Researcher: The binder covers a mostly helical surface of Holliday junction resolvase, where hydrophobic side chains lie among acidic ones.

The target sequence: MNVNRKVGTGFERDLCLSLSGCGFWAHNLAQNSQGQPFDVIAARNGVSYPIDCKDCSKNIFKMERIEENQFSAMTLWKDTGNGEGWFAIRLITGEVRFISLSTLLELSVLRTVLTANDIRRYGITLGEWVSQCK

The starting minibinder, 64 residues long: MEELFEALEAYLESTNRSEKAKYFLRFLKAIRKERKSGEFPDEVAYFRRNALERLREFLRRDRR

Co-folded model of the target and the binder:
């Protein structure tokens, strides 16, 4: 089985299409040999939001999936006047929830995994996410 | 515990925010490792609370 960019780009592509329908400029970043710190940039009204896409085949999210270069890059992105970093998590049902980097990091202090119910509880829907963006 | 102290010290001494973010994740990882071992439960509880407070300050610097 070839598990690579094509599997990930399915979700990332769908998300970019949804975001474009909501008025964002949305772009899926190309995979490189060193790995990119996030998958999608969504921009609207002068603010750009980095989004990392997590497709959760077992309906859980392991906190170990938060990487040093992701946290570092999202911190610099925000510090340079841009939007906060987000994780878009797709559940096995196809549901998508957005959790901010800050919320996810706070949860990671107390837990090692998030269940589907946790993701629904702490995450917000695409509509909610769009509403809180600029 | 040595990795935990080293990561925390590196986080505190770093002045570059991107670098601090990397050391903070190492600090969190070290806390999780110590929690799994079960050898120092009171110390782990202290450092988890300390980590949460430091994280909130780091992430919300514009809201001080």

Modeller: Every structure and binding outcome here comes from computation, with no measurement behind it. Each step alters the template, meaning the best design so far.

Researcher: Where does A21T/L55G land relative to the starting template?

Modeller: Far below it, as predicted, with no reliable bound arrangement. In the template, Ala21 on helix 2 touches target Phe71, and Leu55 on helix 3 meets target Leu105 and Glu106. Threonine may crowd the ring, while glycine removes packing and may loosen the helix. Either could be responsible.

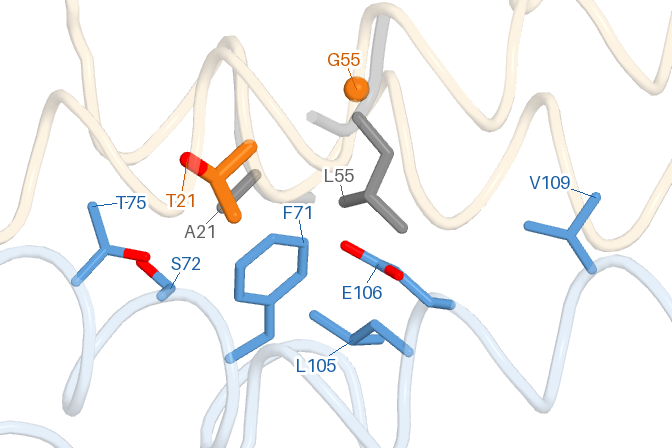
A21T/L55G overlaid on the earlier pose near target Phe71, Leu105 and Glu106, with old side chains gray, new ones orange and target residues blue. These views use one predicted model apiece and draw its polar contacts as dashes; a bond that most other predictions lack is treated as absent in the text.

Researcher: S18P would impair recognition of the target. True?

Modeller: Not true; predicted recognition improves. Pro18 keeps the serine's backbone hydrogen bond to target Ser72 and adds packing against Ser72 and Leu76. That plausibly outweighs a lost bond from binder Arg48 to target Val109. S18P joins the template.

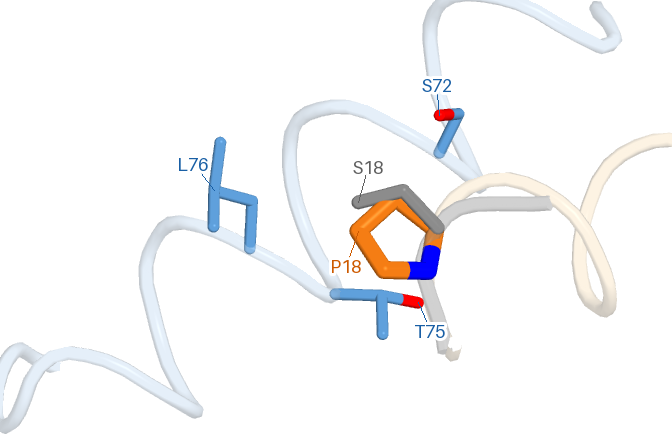
S18P beside target Ser72, Thr75 and Leu76.

Researcher: What's the binding verdict on R32L?

Modeller: Unfavorable: much weaker predicted binding. Leucine still touches target Thr112 but cannot replace arginine's hydrogen bond to the target's Ser108 backbone. Binder Leu28 and Leu52 also lose target Val109, so Arg32 may anchor this region.

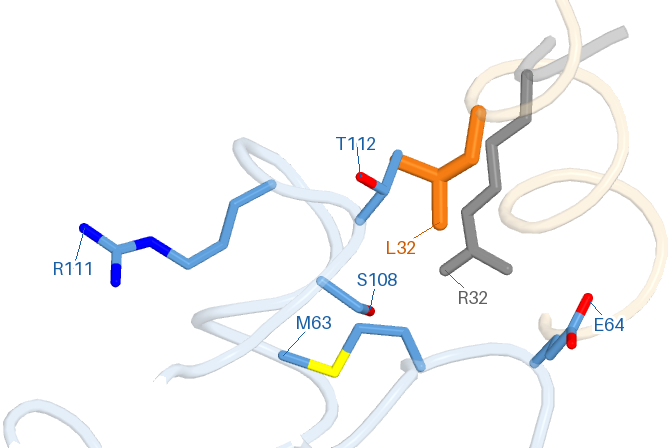
R32L near target Ser108 and Thr112.

Researcher: Is R32H/L52I a gain, a loss or neutral for binding?

Modeller: A predicted loss. His32 keeps the bond to target Ser108, and Ile52, like leucine, rests against target Val109. These preserved contacts don't explain the decline.

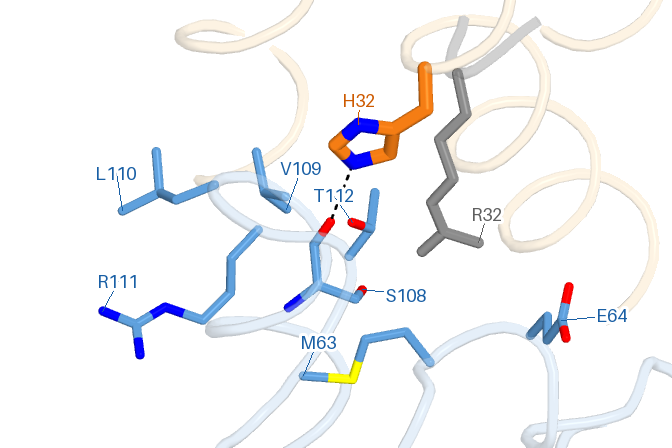
R32H near target Ser108, Arg111 and Thr112.

Researcher: Is the R48Q/L59Q variant a weaker or stronger partner?

Modeller: Apparently neither, as modelled, so the template stays. Gln48 touches target Val109 and Leu110 but lacks arginine's bond to the Leu110 backbone. Binder Arg35 now supplies one, perhaps compensating. Gln59 keeps leucine's contact with target Ser102.

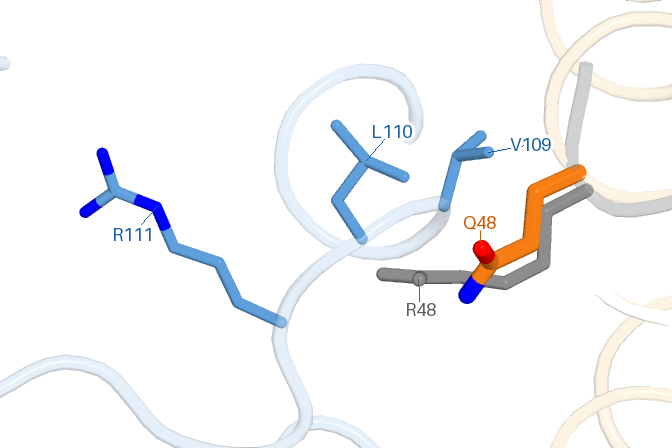
R48Q beside target Val109 and Leu110.

Researcher: How would K29L/F58H change engagement with the target?

Modeller: It greatly weakens predicted engagement, leaving the binder's placement uncertain. The template's Lys29 only grazes target Glu68, whereas its Phe58 lies against target Phe71 and Thr75. The smaller, more polar histidine seems the likelier cause, though it isn't isolated.

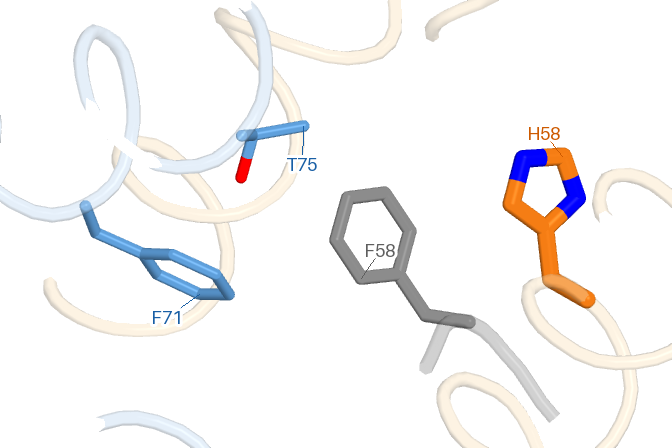
F58H overlaid on the earlier pose beside target Phe71 and Thr75.

Researcher: Where does L25M land relative to the template?

Modeller: On par in the prediction, and it isn't kept. Like leucine, Met25 touches target Ile66, Glu68 and Phe71, while trading Glu67 for Leu105. A flexible hydrophobic chain of similar size seems to serve equally well.

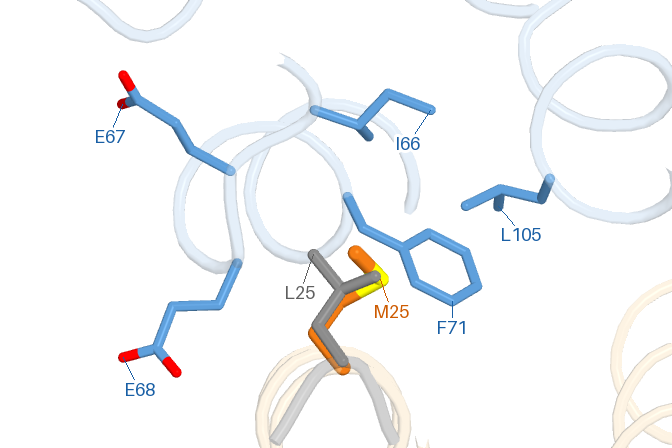
L25M among target Ile66, Glu68, Phe71 and Leu105.

Researcher: L55M/L59Y would impair recognition. True?

Modeller: True, predicted recognition suffers badly. Met55 trades target Leu105 for Ser102, while Tyr59 reaches beyond Ser102 to target Phe71 and Leu105. Binder Leu25 loses Phe71, suggesting that the pair disturbs the central packing despite making new contacts.

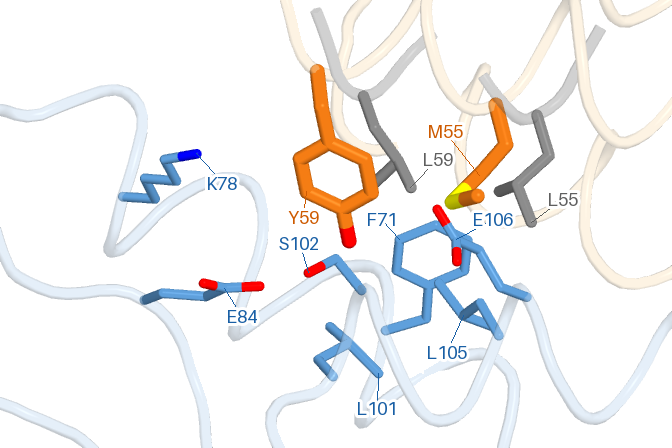
L55M/L59Y near target Phe71, Ser102, Leu105 and Glu106.

Researcher: What's the verdict on S37K/R61W?

Modeller: Favorable: stronger predicted binding, and both enter the template. In a binder loop, Trp61 gives up arginine's salt bridge with target Asp79 and lies against target Lys78, whose long hydrocarbon stem can suit an aromatic ring. Binder position 37, on helix 2, makes no lasting contact before or after. Neither substitution can be credited alone.

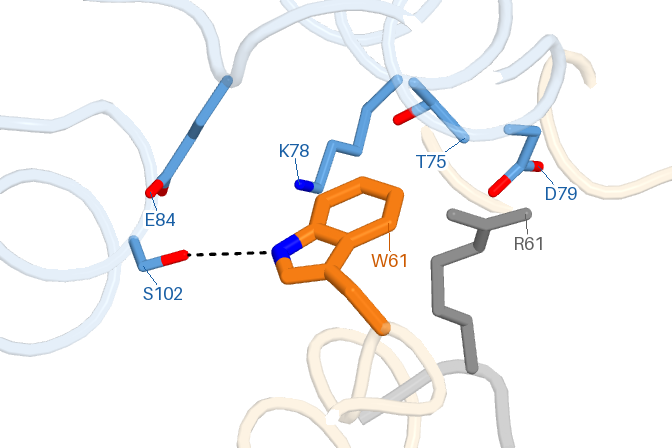
R61W near target Lys78 and Asp79, with the old binder overlaid on the new pose.

Researcher: Would you label L28Y a gain, a loss or neutral?

Modeller: A large predicted loss, with no trustworthy complex. The template's Leu28, on helix 2, sits against target Val109, where a bulky ring with a polar hydroxyl probably doesn't fit.

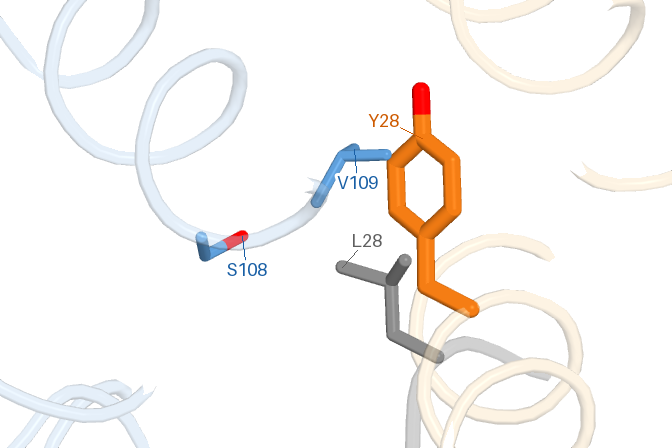
L28Y beside target Ser108 and Val109.

Researcher: Does R32H/L59E make a weaker or stronger partner?

Modeller: Weaker, the prediction suggests. His32 retains arginine's contacts with target Ser108 and Thr112. Glu59 exchanges packing against target Phe71 and Ser102 for a hydrogen bond to Ser102, bringing negative charge near target Glu106. Repulsion may contribute, as may the loss of binder Arg56's salt bridge to Glu106.

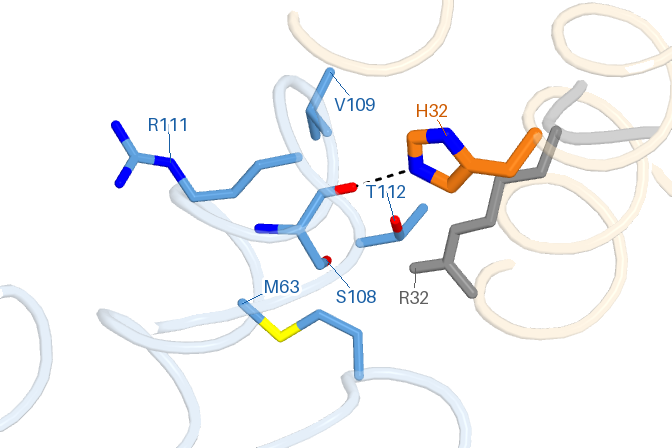
R32H near target Ser108, Val109 and Thr112.

Researcher: How would A10R/R63E change engagement?

Modeller: It leaves predicted engagement essentially unchanged, and the template stands. Binder positions 10, on helix 1, and 63, in a loop, have no persistent target contact in either form, which probably explains the indifference.

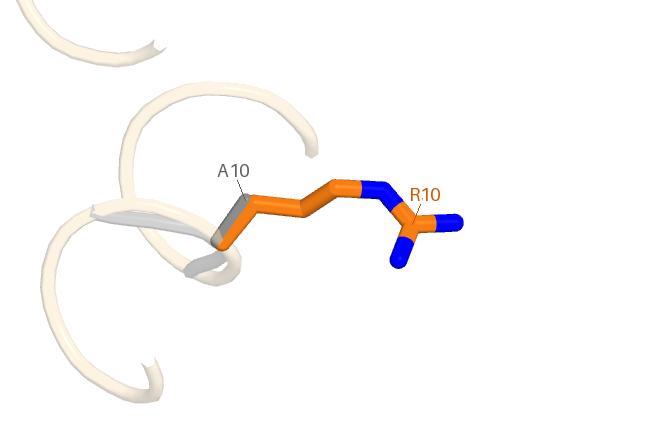
A10R, with no target residue close enough to draw.

Researcher: Where does R17Q/R26Y land against the template?

Modeller: Far below it in the prediction, without a dependable docking position. The template's Arg17 and Arg26 form salt bridges from helix 2 to target Asp79 and Glu68, respectively. Neutral replacements cannot pair charges with these acids, a likely cost, though each one's share is unknown.

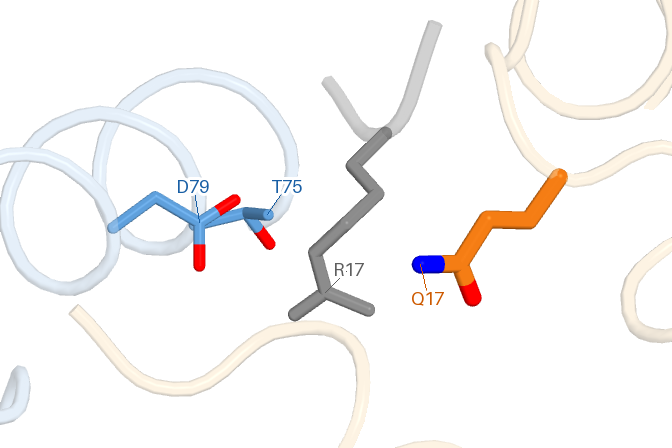
R17Q overlaid on the earlier pose near target Thr75 and Asp79.

Researcher: L59E alone would impair recognition. True?

Modeller: True, predicted recognition falls sharply. Glu59 touches target Ser102 but loses Phe71, as does binder Leu25. Since glutamine is tolerated here alongside R48Q, charge may matter more than polarity. The contacts don't clearly explain why the drop is milder with R32H present.

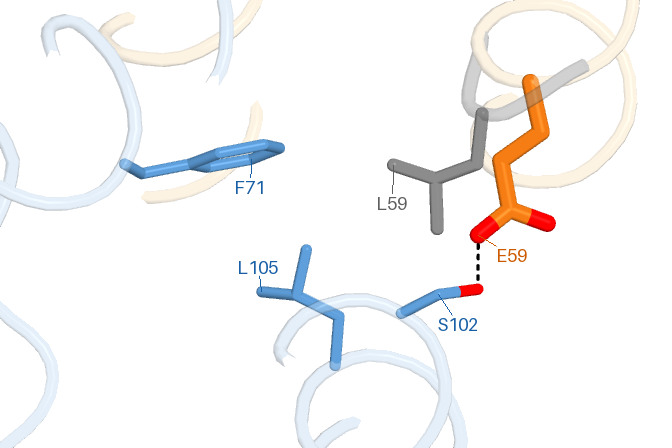
L59E near target Phe71, Ser102 and Leu105.

Researcher: What's the binding verdict on F40H/W61E?

Modeller: Indifferent: no real predicted change, so neither is adopted. Binder loop position 40 has no regular target contact either way. Glu61 loses tryptophan's packing against target Lys78, but binder Asp62 forms a salt bridge with that lysine and may compensate. Trp61 therefore looks replaceable.

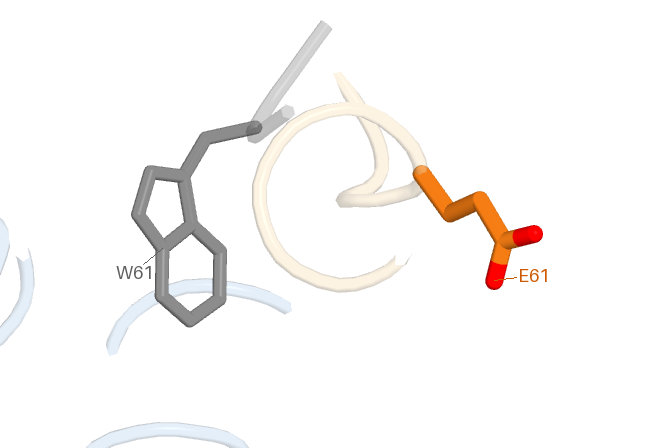
W61E, with the old binder overlaid on the new pose and no target residue close enough to draw.

Researcher: Is L25K/L28F a gain, a loss or neutral?

Modeller: A large predicted loss, and no convincing binding mode emerges. The template's Leu25 meets target Glu68 and Phe71, and its Leu28 meets target Val109. Lysine may bury a charge, and phenylalanine may crowd the site, as suspected for tyrosine. Their effects can't be separated.

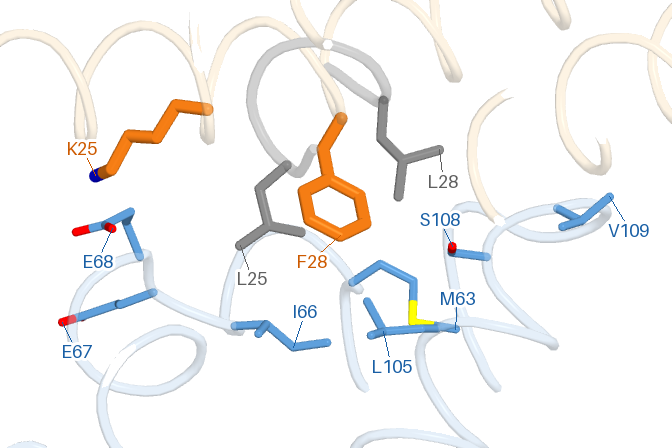
L25K/L28F near target Ile66, Glu68, Leu105 and Val109.

Researcher: Is the R48Q/F58Y variant a weaker or stronger partner?

Modeller: Much weaker, it appears from the prediction. Gln48 touches target Leu110 without arginine's backbone bond, and Tyr58 keeps phenylalanine's contacts with target Phe71 and Thr75. Earlier tolerance of R48Q points toward the added hydroxyl, but that involves a different template and companion substitution, so doubt remains.

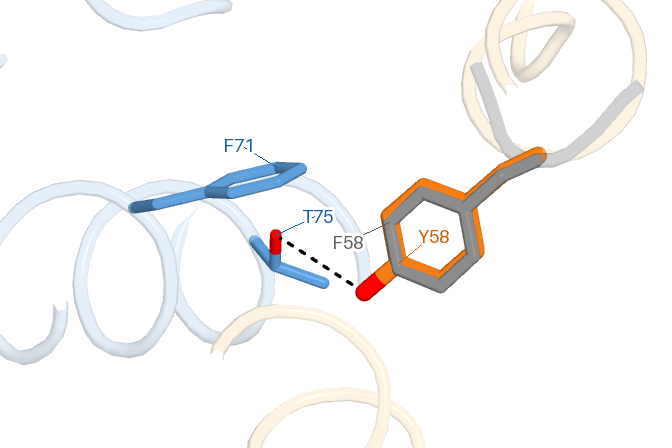
F58Y beside target Phe71 and Thr75.

Researcher: How would L25P change engagement?

Modeller: It severely weakens predicted engagement, and the binder can't be placed with confidence. Proline probably distorts helix 2 while removing leucine's reach to target Glu68 and Phe71. Binder Pro18, by contrast, sits near that helix's start, where proline is generally easier to accommodate.

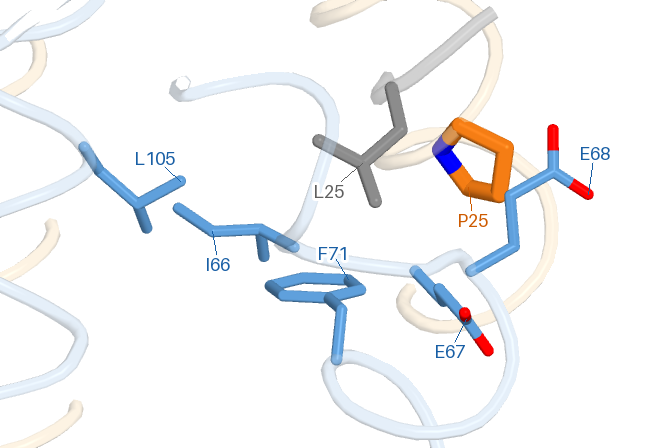
L25P near target Ile66, Glu68 and Phe71.

Researcher: Which design is best overall?

Modeller: The one carrying S18P/S37K/R61W, which is predicted to bind far better than the start and has a confidently modelled interface.

Its sequence: MEELFEALEAYLESTNRPEKAKYFLRFLKAIRKERKKGEFPDEVAYFRRNALERLREFLRWDRR

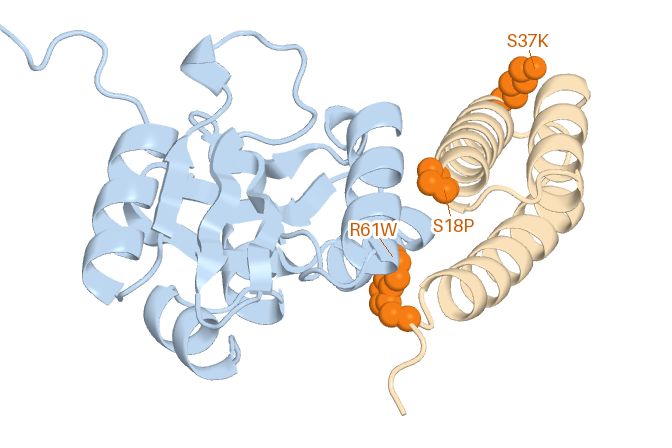
The final complex, with the target pale blue, the binder pale orange and the S18P/S37K/R61W side chains as orange spheres.

Researcher: What does this target want from a binder?

Modeller: The predictions favor a closely fitted hydrophobic face on helices 2 and 3. Binder Ala21, Phe24, Leu25, Phe58 and Leu59 gather around target Phe71, with methionine also acceptable at 25. Binder Leu28 and Leu52 cover target Val109, and binder Leu55 covers target Leu105. Proline at binder position 18, against target Ser72 and Leu76, is the only gain traced to a single substitution.

Around that face, they favor arginines: binder Arg17, Arg26 and Arg56 pair with target Asp79, Glu68 and Glu106, respectively, and binder Arg32 bonds to the target's Ser108 backbone. Binder positions 48 and 61 appear more adaptable.

They disfavor proline at binder position 25, aromatic bulk at 28, leucine at 32 and negative charge at 59. Paired substitutions also argue, less specifically, against altering binder Ala21, Leu55 or Phe58, or neutralizing Arg17 and Arg26 together.